Side-chain edits in a nanobody designed against a DUF3224 domain-containing protein

The target was a DUF3224 domain-containing protein from Verrucomicrobiae, possibly a single domain of it.

Target sequence: MAIQLTSPDGFGLLEITKVQHEGEFTLVNMQGIVERYGFVKLTHEYEHVSEEMHGGTISGIGEAVLDHGDVVSSPLMGTFSRKGSKMKGFYTDFVTYGDMKFVTTEVDLITKKAELSFWSLQ

Starting nanobody, numbered sequentially along the chain: EVQLVESGGGQVETGGSLRLSCQASGSGSSIYARAWFRQRPGKEREFVATINHKRDRTTYGSSVKGRFTISRDNAKSTVYLQMNSLKPEDTAVYYCYALFRRRESWGQGTQVTVSS

Folding the sequences together gives this model.
Amino acid sequence: MAIQLTSPDGFGLLEITKVQHEGEFTLVNMQGIVERYGFVKLTHEYEHVSEEMHGGTISGIGEAVLDHGDVVSSPLMGTFSRKGSKMKGFYTDFVTYGDMKFVTTEVDLITKKAELSFWSLQ
Amino acid sequence: EVQLVESGGGQVETGGSLRLSCQASGSGSSIYARAWFRQRPGKEREFVATINHKRDRTTYGSSVKGRFTISRDNAKSTVYLQMNSLKPEDTAVYYCYALFRRRESWGQGTQVTVSS
């Protein structure tokens, strides 16, 4: 039985600032406004698991600046699927002070845009 | 969709103050997250400040923390950026920004020039 997801708890729109390919890895840096979290810098590292590059694993880190100038980090890990220039990511992250979220992303290497949706887990 | 119009830019001496305004038009503008970005000469666009729709969370870029204050007046659909203790390195085009779900809007920008 498939899990039924409600509407996302929040959304973000980010722009890609750097793409770097190194062998089986693609590094994508992004930044933009994410609802509830403000300005976020996000790094995704994609490791492709097939020669046809249909998908693989995603790891990375998000960073946001808090009111007092502190930078918080949110490590993330999951999987992605790829169709051409578009990558759909499915991962969890753990935000400083205990927020944990399920996140989906749609990253488009041609348009240089990324859409982020999240659901709070605890 | 919301459309954003900035005002309040201009020229000011080092140590001076300016207040930028960003008025939104369009239905539902009070539920948008709002932000200011700037682009200094020869630099990439950078984050300045953001405020959520409930006004209970604001954050600032490190170079402006303590000098700039973002606020919003939902009745007027307007977001403000109070800029105090201005420095020449604050010279930039300032852009306001709004986000709701997958929809974003940018203003056309207003020039701020801080003279020595």

All structures were predicted, and every outcome came from comparing computed interface scores rather than from measurement.

Step 1. Arginine in place of the nanobody's Phe100, in CDR3, was predicted to improve binding. The phenylalanine had only grazed target Glu35, whereas the arginine formed a salt bridge with it. A positive side chain probably suited this acidic loop residue better than a nonpolar ring. The edited design became the parent sequence.

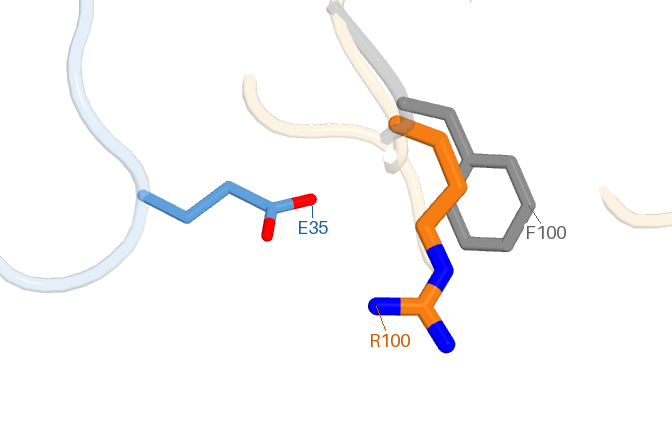
Arginine in place of Phe100 near target Glu35, with the old side chain in gray, the new one in orange and the target in blue. Here and below, any dashes link polar atoms that lie close in one sampled model; the text goes by what most predictions agree on, which may be fewer bonds.

Step 2. With tyrosine in place of Arg57, in CDR2, the modelled interface deteriorated. The arginine had hydrogen-bonded to the backbone of target Arg36, a bond that a stiffer aromatic side chain might not reproduce. The variant could not be placed reliably on the target, and the parent sequence was kept.

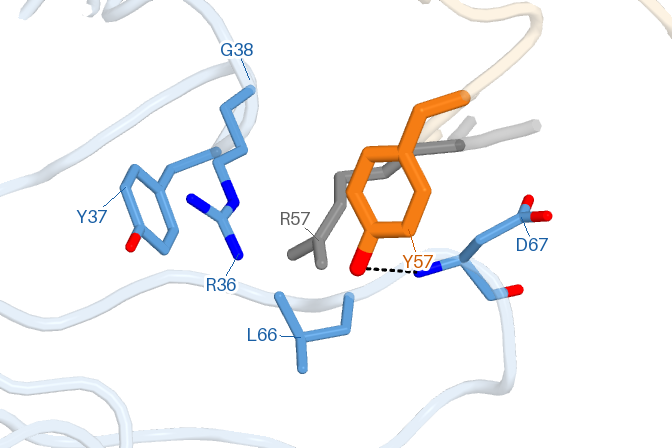
Tyrosine in place of Arg57, with target Arg36, Tyr37, Gly38, Leu66 and Asp67.

Step 3. Phenylalanine in place of Gly28, tyrosine in place of Arg57 and glycine in place of Arg102 were together predicted to impair binding severely. Gly28, in CDR1, had made no consistent contact, but Arg57 had bonded to the target's Arg36 backbone and Arg102, in CDR3, had rested against target Phe11. No dependable binding mode emerged, the loss could not be apportioned, and the edits were dropped.

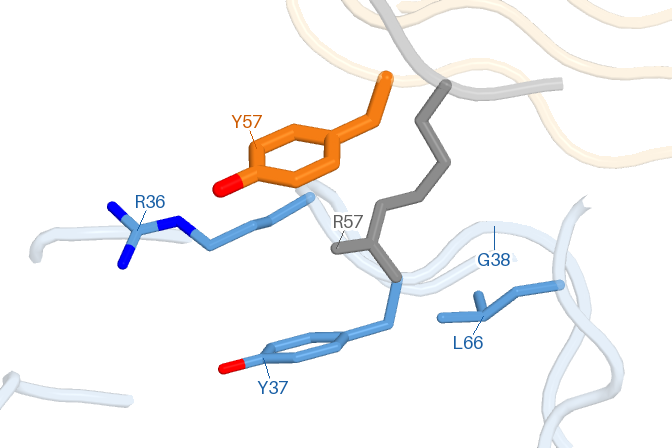
Tyrosine in place of Arg57, with target Arg36, Tyr37, Gly38 and Leu66.

Step 4. Tyrosine in place of Arg102 gave a design inferior to the parent sequence by the score. The arginine had lain against target Phe11 and, in the starting design, had also paired with target Glu115. A neutral ring could not supply that charge, a possible reason for the decline, although the variant's placement was uncertain. The edit was discarded.

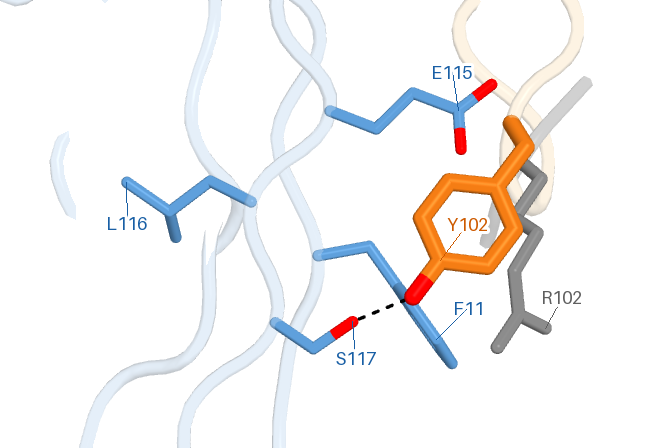
Tyrosine in place of Arg102, with target Phe11, Glu115, Leu116 and Ser117.

Step 5. Histidine in place of Arg102 caused the modelled interface to deteriorate sharply. Histidine is shorter than arginine and mostly uncharged, so it may have been poorly suited to covering target Phe11 while reaching toward Glu115. The model offered no reliable complex in which to check this, and Arg102 stayed.

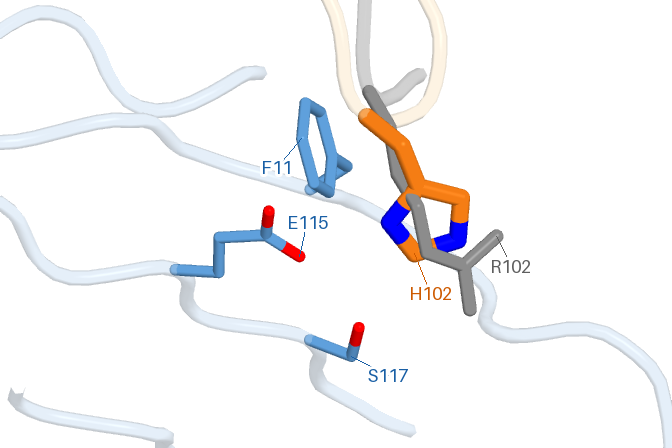
Histidine in place of Arg102, with target Phe11, Glu115 and Ser117.

Step 6. Tyrosine in place of Arg57, glycine in place of Arg102 and alanine in place of Arg103 were jointly predicted to impair binding. Tyr57 leaned on target Arg36 without the backbone hydrogen bond, Gly102 gave up target Phe11 and only brushed Glu115, and position 103 remained marginal to target Leu13. Elsewhere, nanobody Tyr32 met target Phe11 and Glu35, and nanobody Glu104 paired with target Lys113. However, nanobody Ala35 left target Ile33, and Arg101 lost its backbone bond to target Glu35. The parent sequence was retained.

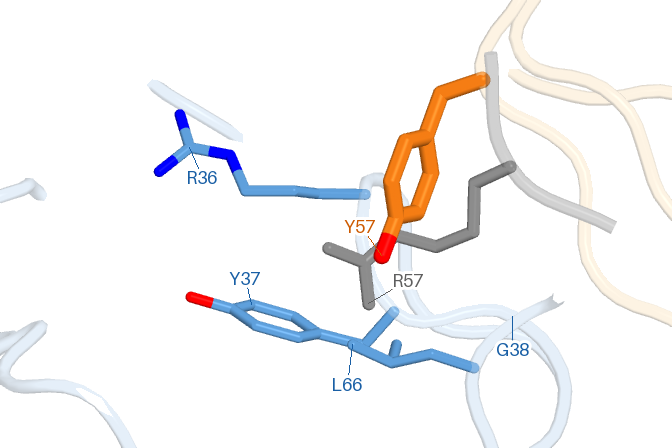
Tyrosine in place of Arg57, shown beside target Arg36, Tyr37, Gly38 and Leu66.

Step 7. The design with isoleucine in place of Arg57 and tyrosine in place of Thr58 was inferior by the score. Isoleucine has no side-chain donor to replace the arginine's bond to the target's Arg36 backbone, while Thr58 had only skimmed target Leu66 and Asp67. Either CDR2 edit could have been responsible, since the complex was poorly defined, and neither was kept.

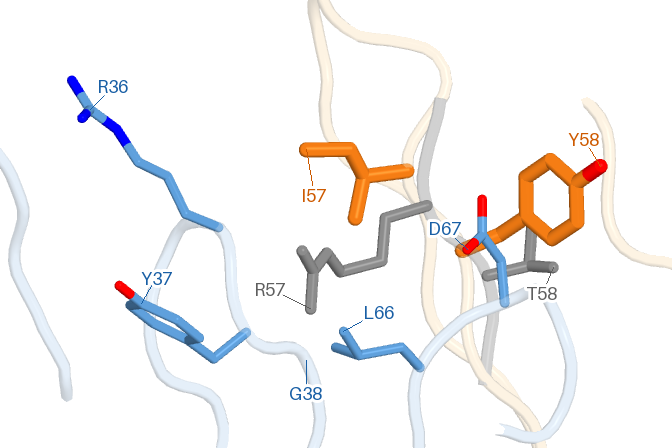
Isoleucine in place of Arg57 and tyrosine in place of Thr58, with target Arg36, Tyr37, Gly38, Leu66 and Asp67.

Step 8. Valine in place of Thr50, in CDR2, was predicted to impair binding greatly. The threonine had sat against target Gly38, where the absence of a side chain allows close approach to the backbone. Valine is nearly the same size, so the missing hydroxyl may have mattered, but the packing contact did not explain so large an effect. The variant had no trustworthy placement and was set aside.

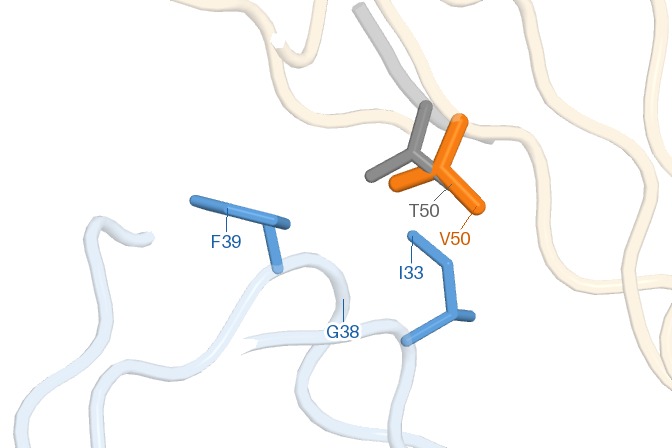
Valine in place of Thr50, with target Ile33, Gly38 and Phe39.

Step 9. The modelled interface deteriorated with asparagine in place of Thr58. The threonine had been peripheral to target Leu66 and Asp67, and the variant did not settle into a reliable binding mode, so the contacts gave no explanation. The parent sequence was unchanged.

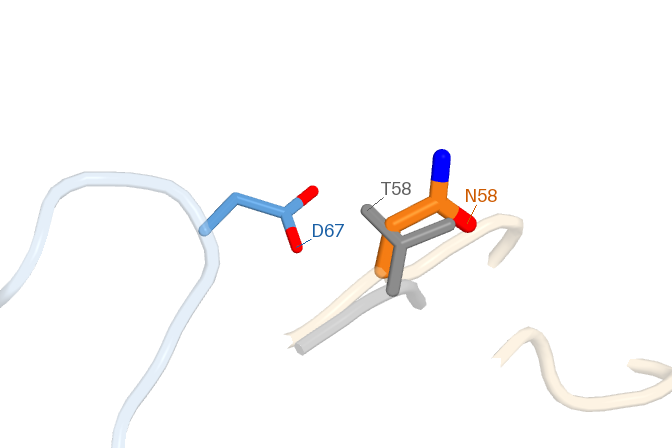
Asparagine in place of Thr58, with target Asp67.

Step 10. Threonine in place of Arg101, in CDR3, was far inferior by the score. The arginine had hydrogen-bonded to target Ser7, packed against Phe11 and made a backbone hydrogen bond with Glu35. A short side chain probably could not cover the Phe11 ring, though the variant's position on the target was unresolved. The edit was not adopted.

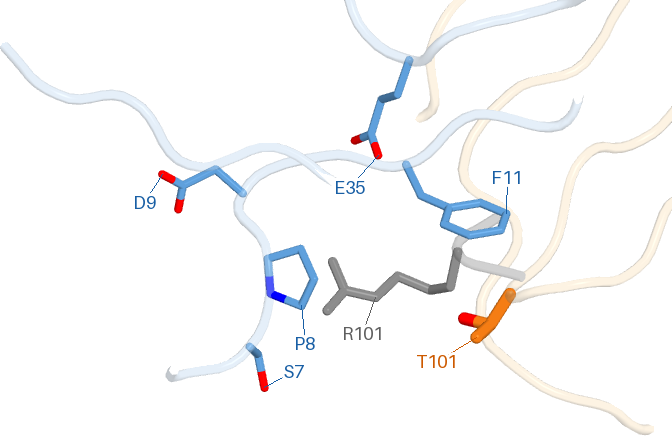
Threonine in place of Arg101, with target Ser7, Pro8, Asp9, Phe11 and Glu35.

Step 11. Aspartate in place of Asn52 and tyrosine in place of Arg101 were together predicted to improve binding. Asn52, in CDR2, had lacked a stable contact, whereas Asp52 hydrogen-bonded to the backbone of target Arg36. Tyr101 kept the packing on target Phe11 without the bonds to Ser7 and Glu35, suggesting that those were dispensable. Nanobody Tyr32 also came against target Phe11 and Glu35, while nanobody Arg55 approached the like-charged target Arg36. Neither edit could be credited alone, and both entered the parent sequence.

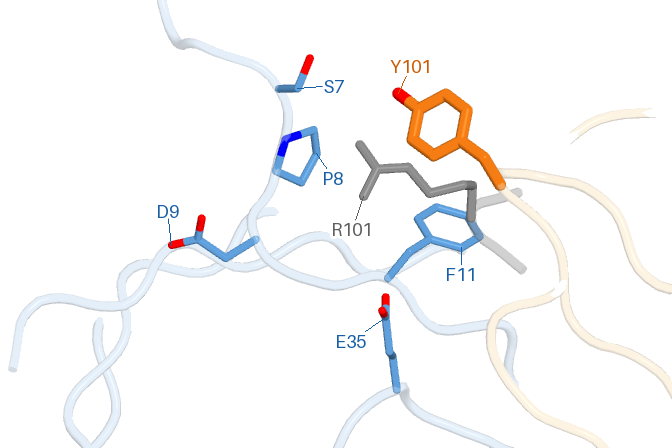
Tyrosine in place of Arg101, with target Ser7, Pro8, Asp9, Phe11 and Glu35.

Step 12. With lysine in place of Arg100 and asparagine in place of Tyr101, the modelled interface deteriorated. Arg100 had by then only grazed target Phe11, Tyr101 had packed against it, and neither replacement held a contact. Nanobody Tyr32 also left Phe11, and the salt bridges from Arg102 to target Glu115 and from Glu104 to target Lys113 disappeared. A new hydrogen bond from Arg102 to target Ser117 apparently did not compensate, and both edits were rejected.

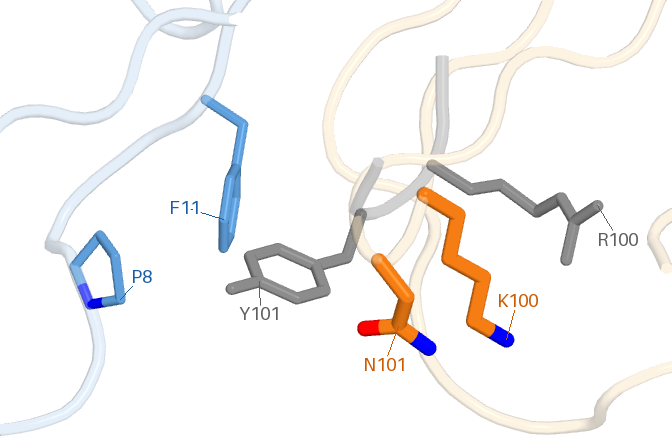
Asparagine in place of Tyr101 and lysine in place of Arg100, with target Pro8 and Phe11.

Step 13. Histidine in place of Arg102, now in the updated parent sequence, was predicted to impair binding. The arginine had combined packing on target Phe11 with a salt bridge to Glu115. Histidine touched and hydrogen-bonded to Glu115 but provided neither original interaction, while nanobody Arg57 gained packing on target Arg36. Both length and charge therefore seemed to matter at position 102, and the arginine was retained.

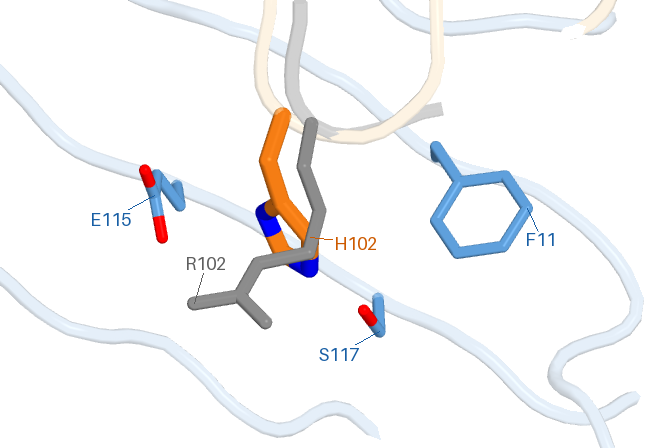
Histidine in place of Arg102, shown beside target Phe11, Glu115 and Ser117.

Step 14. Threonine in place of Asp52 with asparagine in place of Leu99 was markedly inferior by the score. Asp52 had bonded to the target's Arg36 backbone, and Leu99, in CDR3, had packed against target Phe11, Leu13 and Ile33. A polar amide would be expected to suit that hydrophobic patch poorly, but the edits were not separated and the complex was uncertain. Neither was carried forward.

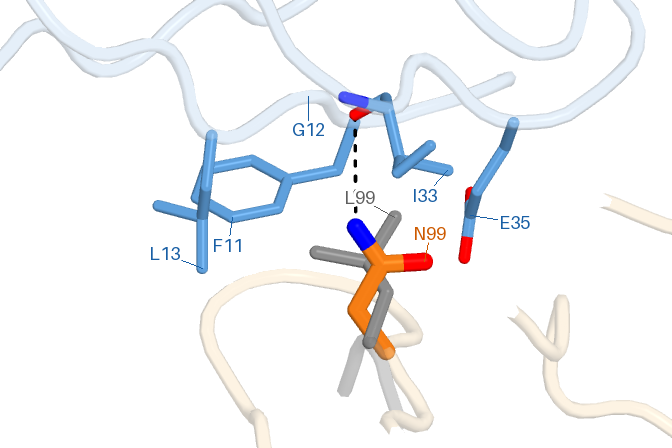
Asparagine in place of Leu99, with target Phe11, Gly12, Leu13, Ile33 and Glu35.

Step 15. Leucine in place of Tyr32, in CDR1, was predicted to improve binding substantially. Both side chains packed against target Phe11 and Glu35, so a change of partners did not account for the gain. The smaller, more flexible leucine may simply have fitted this space better. The edit joined the parent sequence.

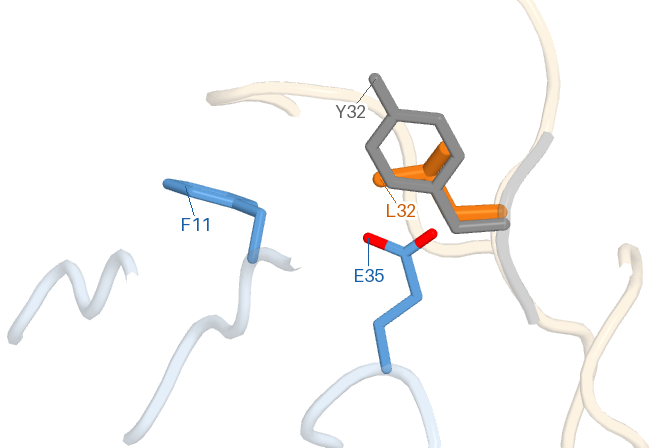
Leucine in place of Tyr32, with target Phe11 and Glu35.

Step 16. The modelled interface improved with isoleucine in place of His53, alanine in place of Thr58 and alanine in place of Arg103. Position 53 had no persistent contact before or after, and positions 58 and 103 stayed at the fringes of target Asp67 and Leu13, respectively. Nanobody Thr59 gained packing against target Leu66 and Asp67, so the benefit may have been indirect, through a shift in CDR2. All three edits were carried forward, their individual effects unknown.

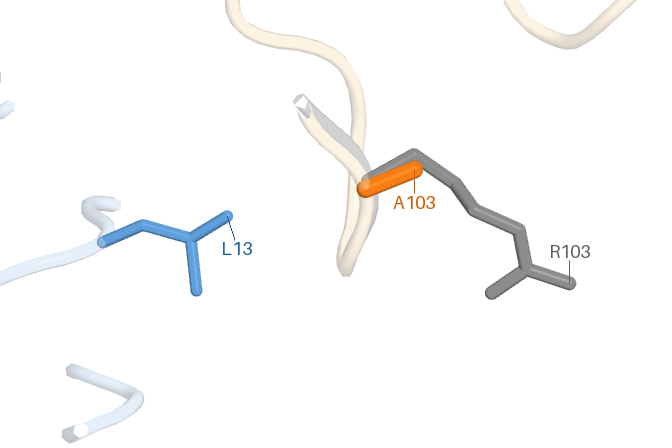
Alanine in place of Arg103, with target Leu13.

Step 17. Histidine in place of Leu99 was predicted to impair binding strongly. It kept the leucine's contacts with target Phe11, Leu13 and Ile33, reached Gly12 and hydrogen-bonded to the Phe11 backbone, although nanobody Ala35 lost touch with target Ile33. The added contacts probably did not offset the cost of burying a polar ring in a hydrophobic patch. Leu99 was kept.

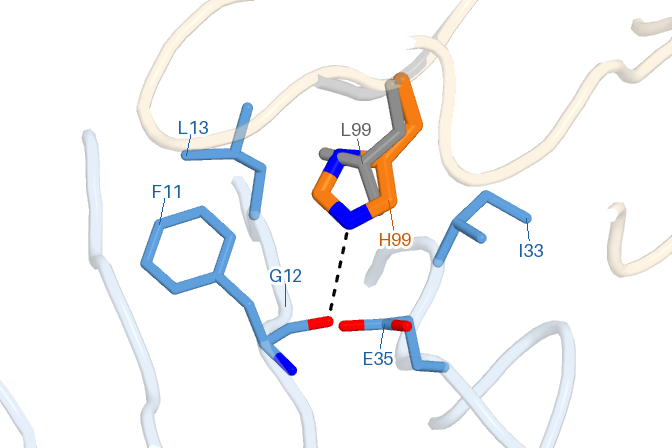
Histidine in place of Leu99, with target Phe11, Gly12, Leu13, Ile33 and Glu35.

Step 18. With isoleucine in place of Thr50, glutamate in place of Arg55 and phenylalanine in place of Arg102, the modelled interface deteriorated greatly. Ile50 still met target Ile33 and Gly38, and Glu55 turned the like-charge approach to target Arg36 into a salt bridge. Phe102 kept the packing on target Phe11 and Glu115 but lost the salt bridge, and nanobody Ala35 and Phe47 both left target Ile33. Earlier single edits pointed to positions 50 and 102 as likely causes, leaving the value of Glu55 unknown. None of these edits was kept.

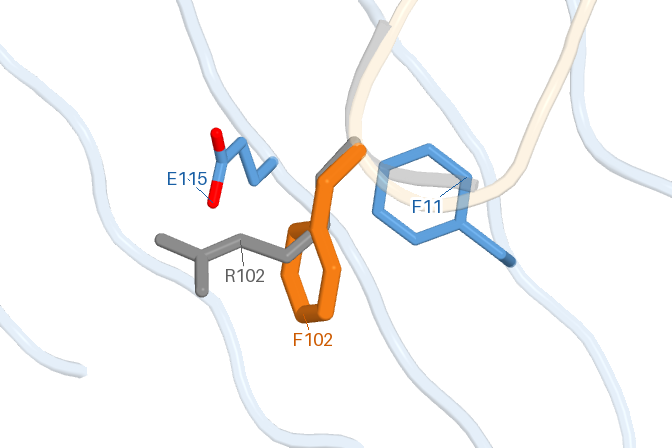
Phenylalanine in place of Arg102, with target Phe11 and Glu115.

Step 19. Glycine in place of Arg55, arginine in place of Tyr101 and glycine in place of Arg102 produced a design inferior by the score. Gly55 removed the like-charge approach to target Arg36, but also the packing against it, and nanobody Arg57 lost its bond to that residue's backbone. Arg101 only skimmed target Pro8 and Phe11, while Gly102 scarcely reached Phe11 and made no salt bridge with Glu115. These losses probably outweighed any relief of repulsion, and the parent sequence stood.

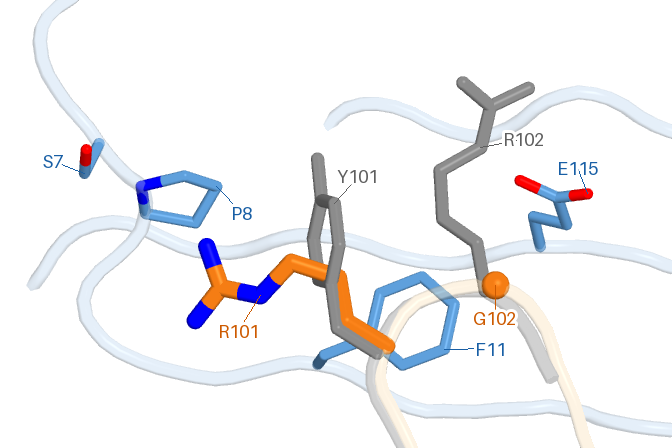
Glycine in place of Arg102 and arginine in place of Tyr101, with target Ser7, Pro8, Phe11 and Glu115.

The best design was that of step 16, which differed from the start by Leu32, Asp52, Ile53, Ala58, Arg100, Tyr101 and Ala103. It was far superior to the starting nanobody by the score, and its interface was predicted with confidence.

Final sequence: EVQLVESGGGQVETGGSLRLSCQASGSGSSILARAWFRQRPGKEREFVATIDIKRDRATYGSSVKGRFTISRDNAKSTVYLQMNSLKPEDTAVYYCYALRYRAESWGQGTQVTVSS

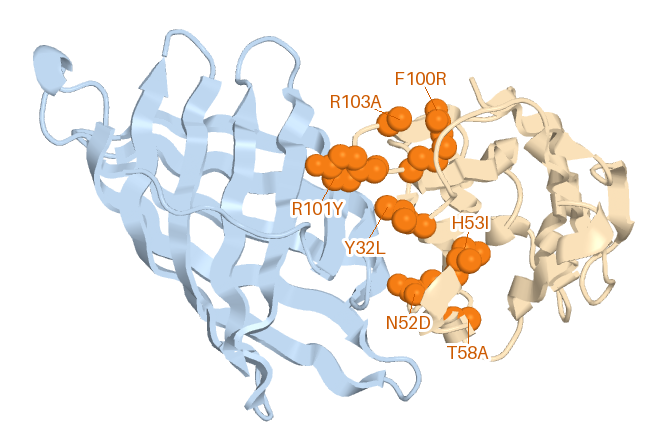
The final complex, with the target in pale blue, the nanobody in pale orange and the side chains that differ from the start as orange spheres.

The predictions favored close nonpolar packing over the target's strand residues Phe11, Leu13, Ile33 and Phe39. Nanobody Leu99 lay at the center, and Leu32, Tyr101 and Arg102 surrounded target Phe11, with leucine clearly preferred to tyrosine at position 32. Nanobody Ala35, Tyr97 and the framework residues Phe37 and Phe47 covered target Ile33, with the phenylalanines extending to Phe39, although these positions were never edited.

Around that patch, the modelled interface relied on complementary charges and backbone hydrogen bonds. Position 102 favored a long, positive side chain able to span target Phe11 and Glu115. Nanobody Arg45, Lys54 and Glu104 paired with target Glu15, Glu35 and Lys113, respectively. Nanobody Asp52 and Arg57 bonded to the target's Arg36 backbone, and Lys65 to that of Asp67, beside the packing from Thr59. Arginine was preferred to phenylalanine at position 100, though its salt bridge did not persist in the final model.

The predictions disfavored polar side chains at position 99, short ones at 101, replacement of Arg57 or Arg102, and purely nonpolar substitutes for Thr50 against target Gly38. An added hydrogen bond or salt bridge did not rescue designs that also disturbed the packing on target Phe11 or Ile33.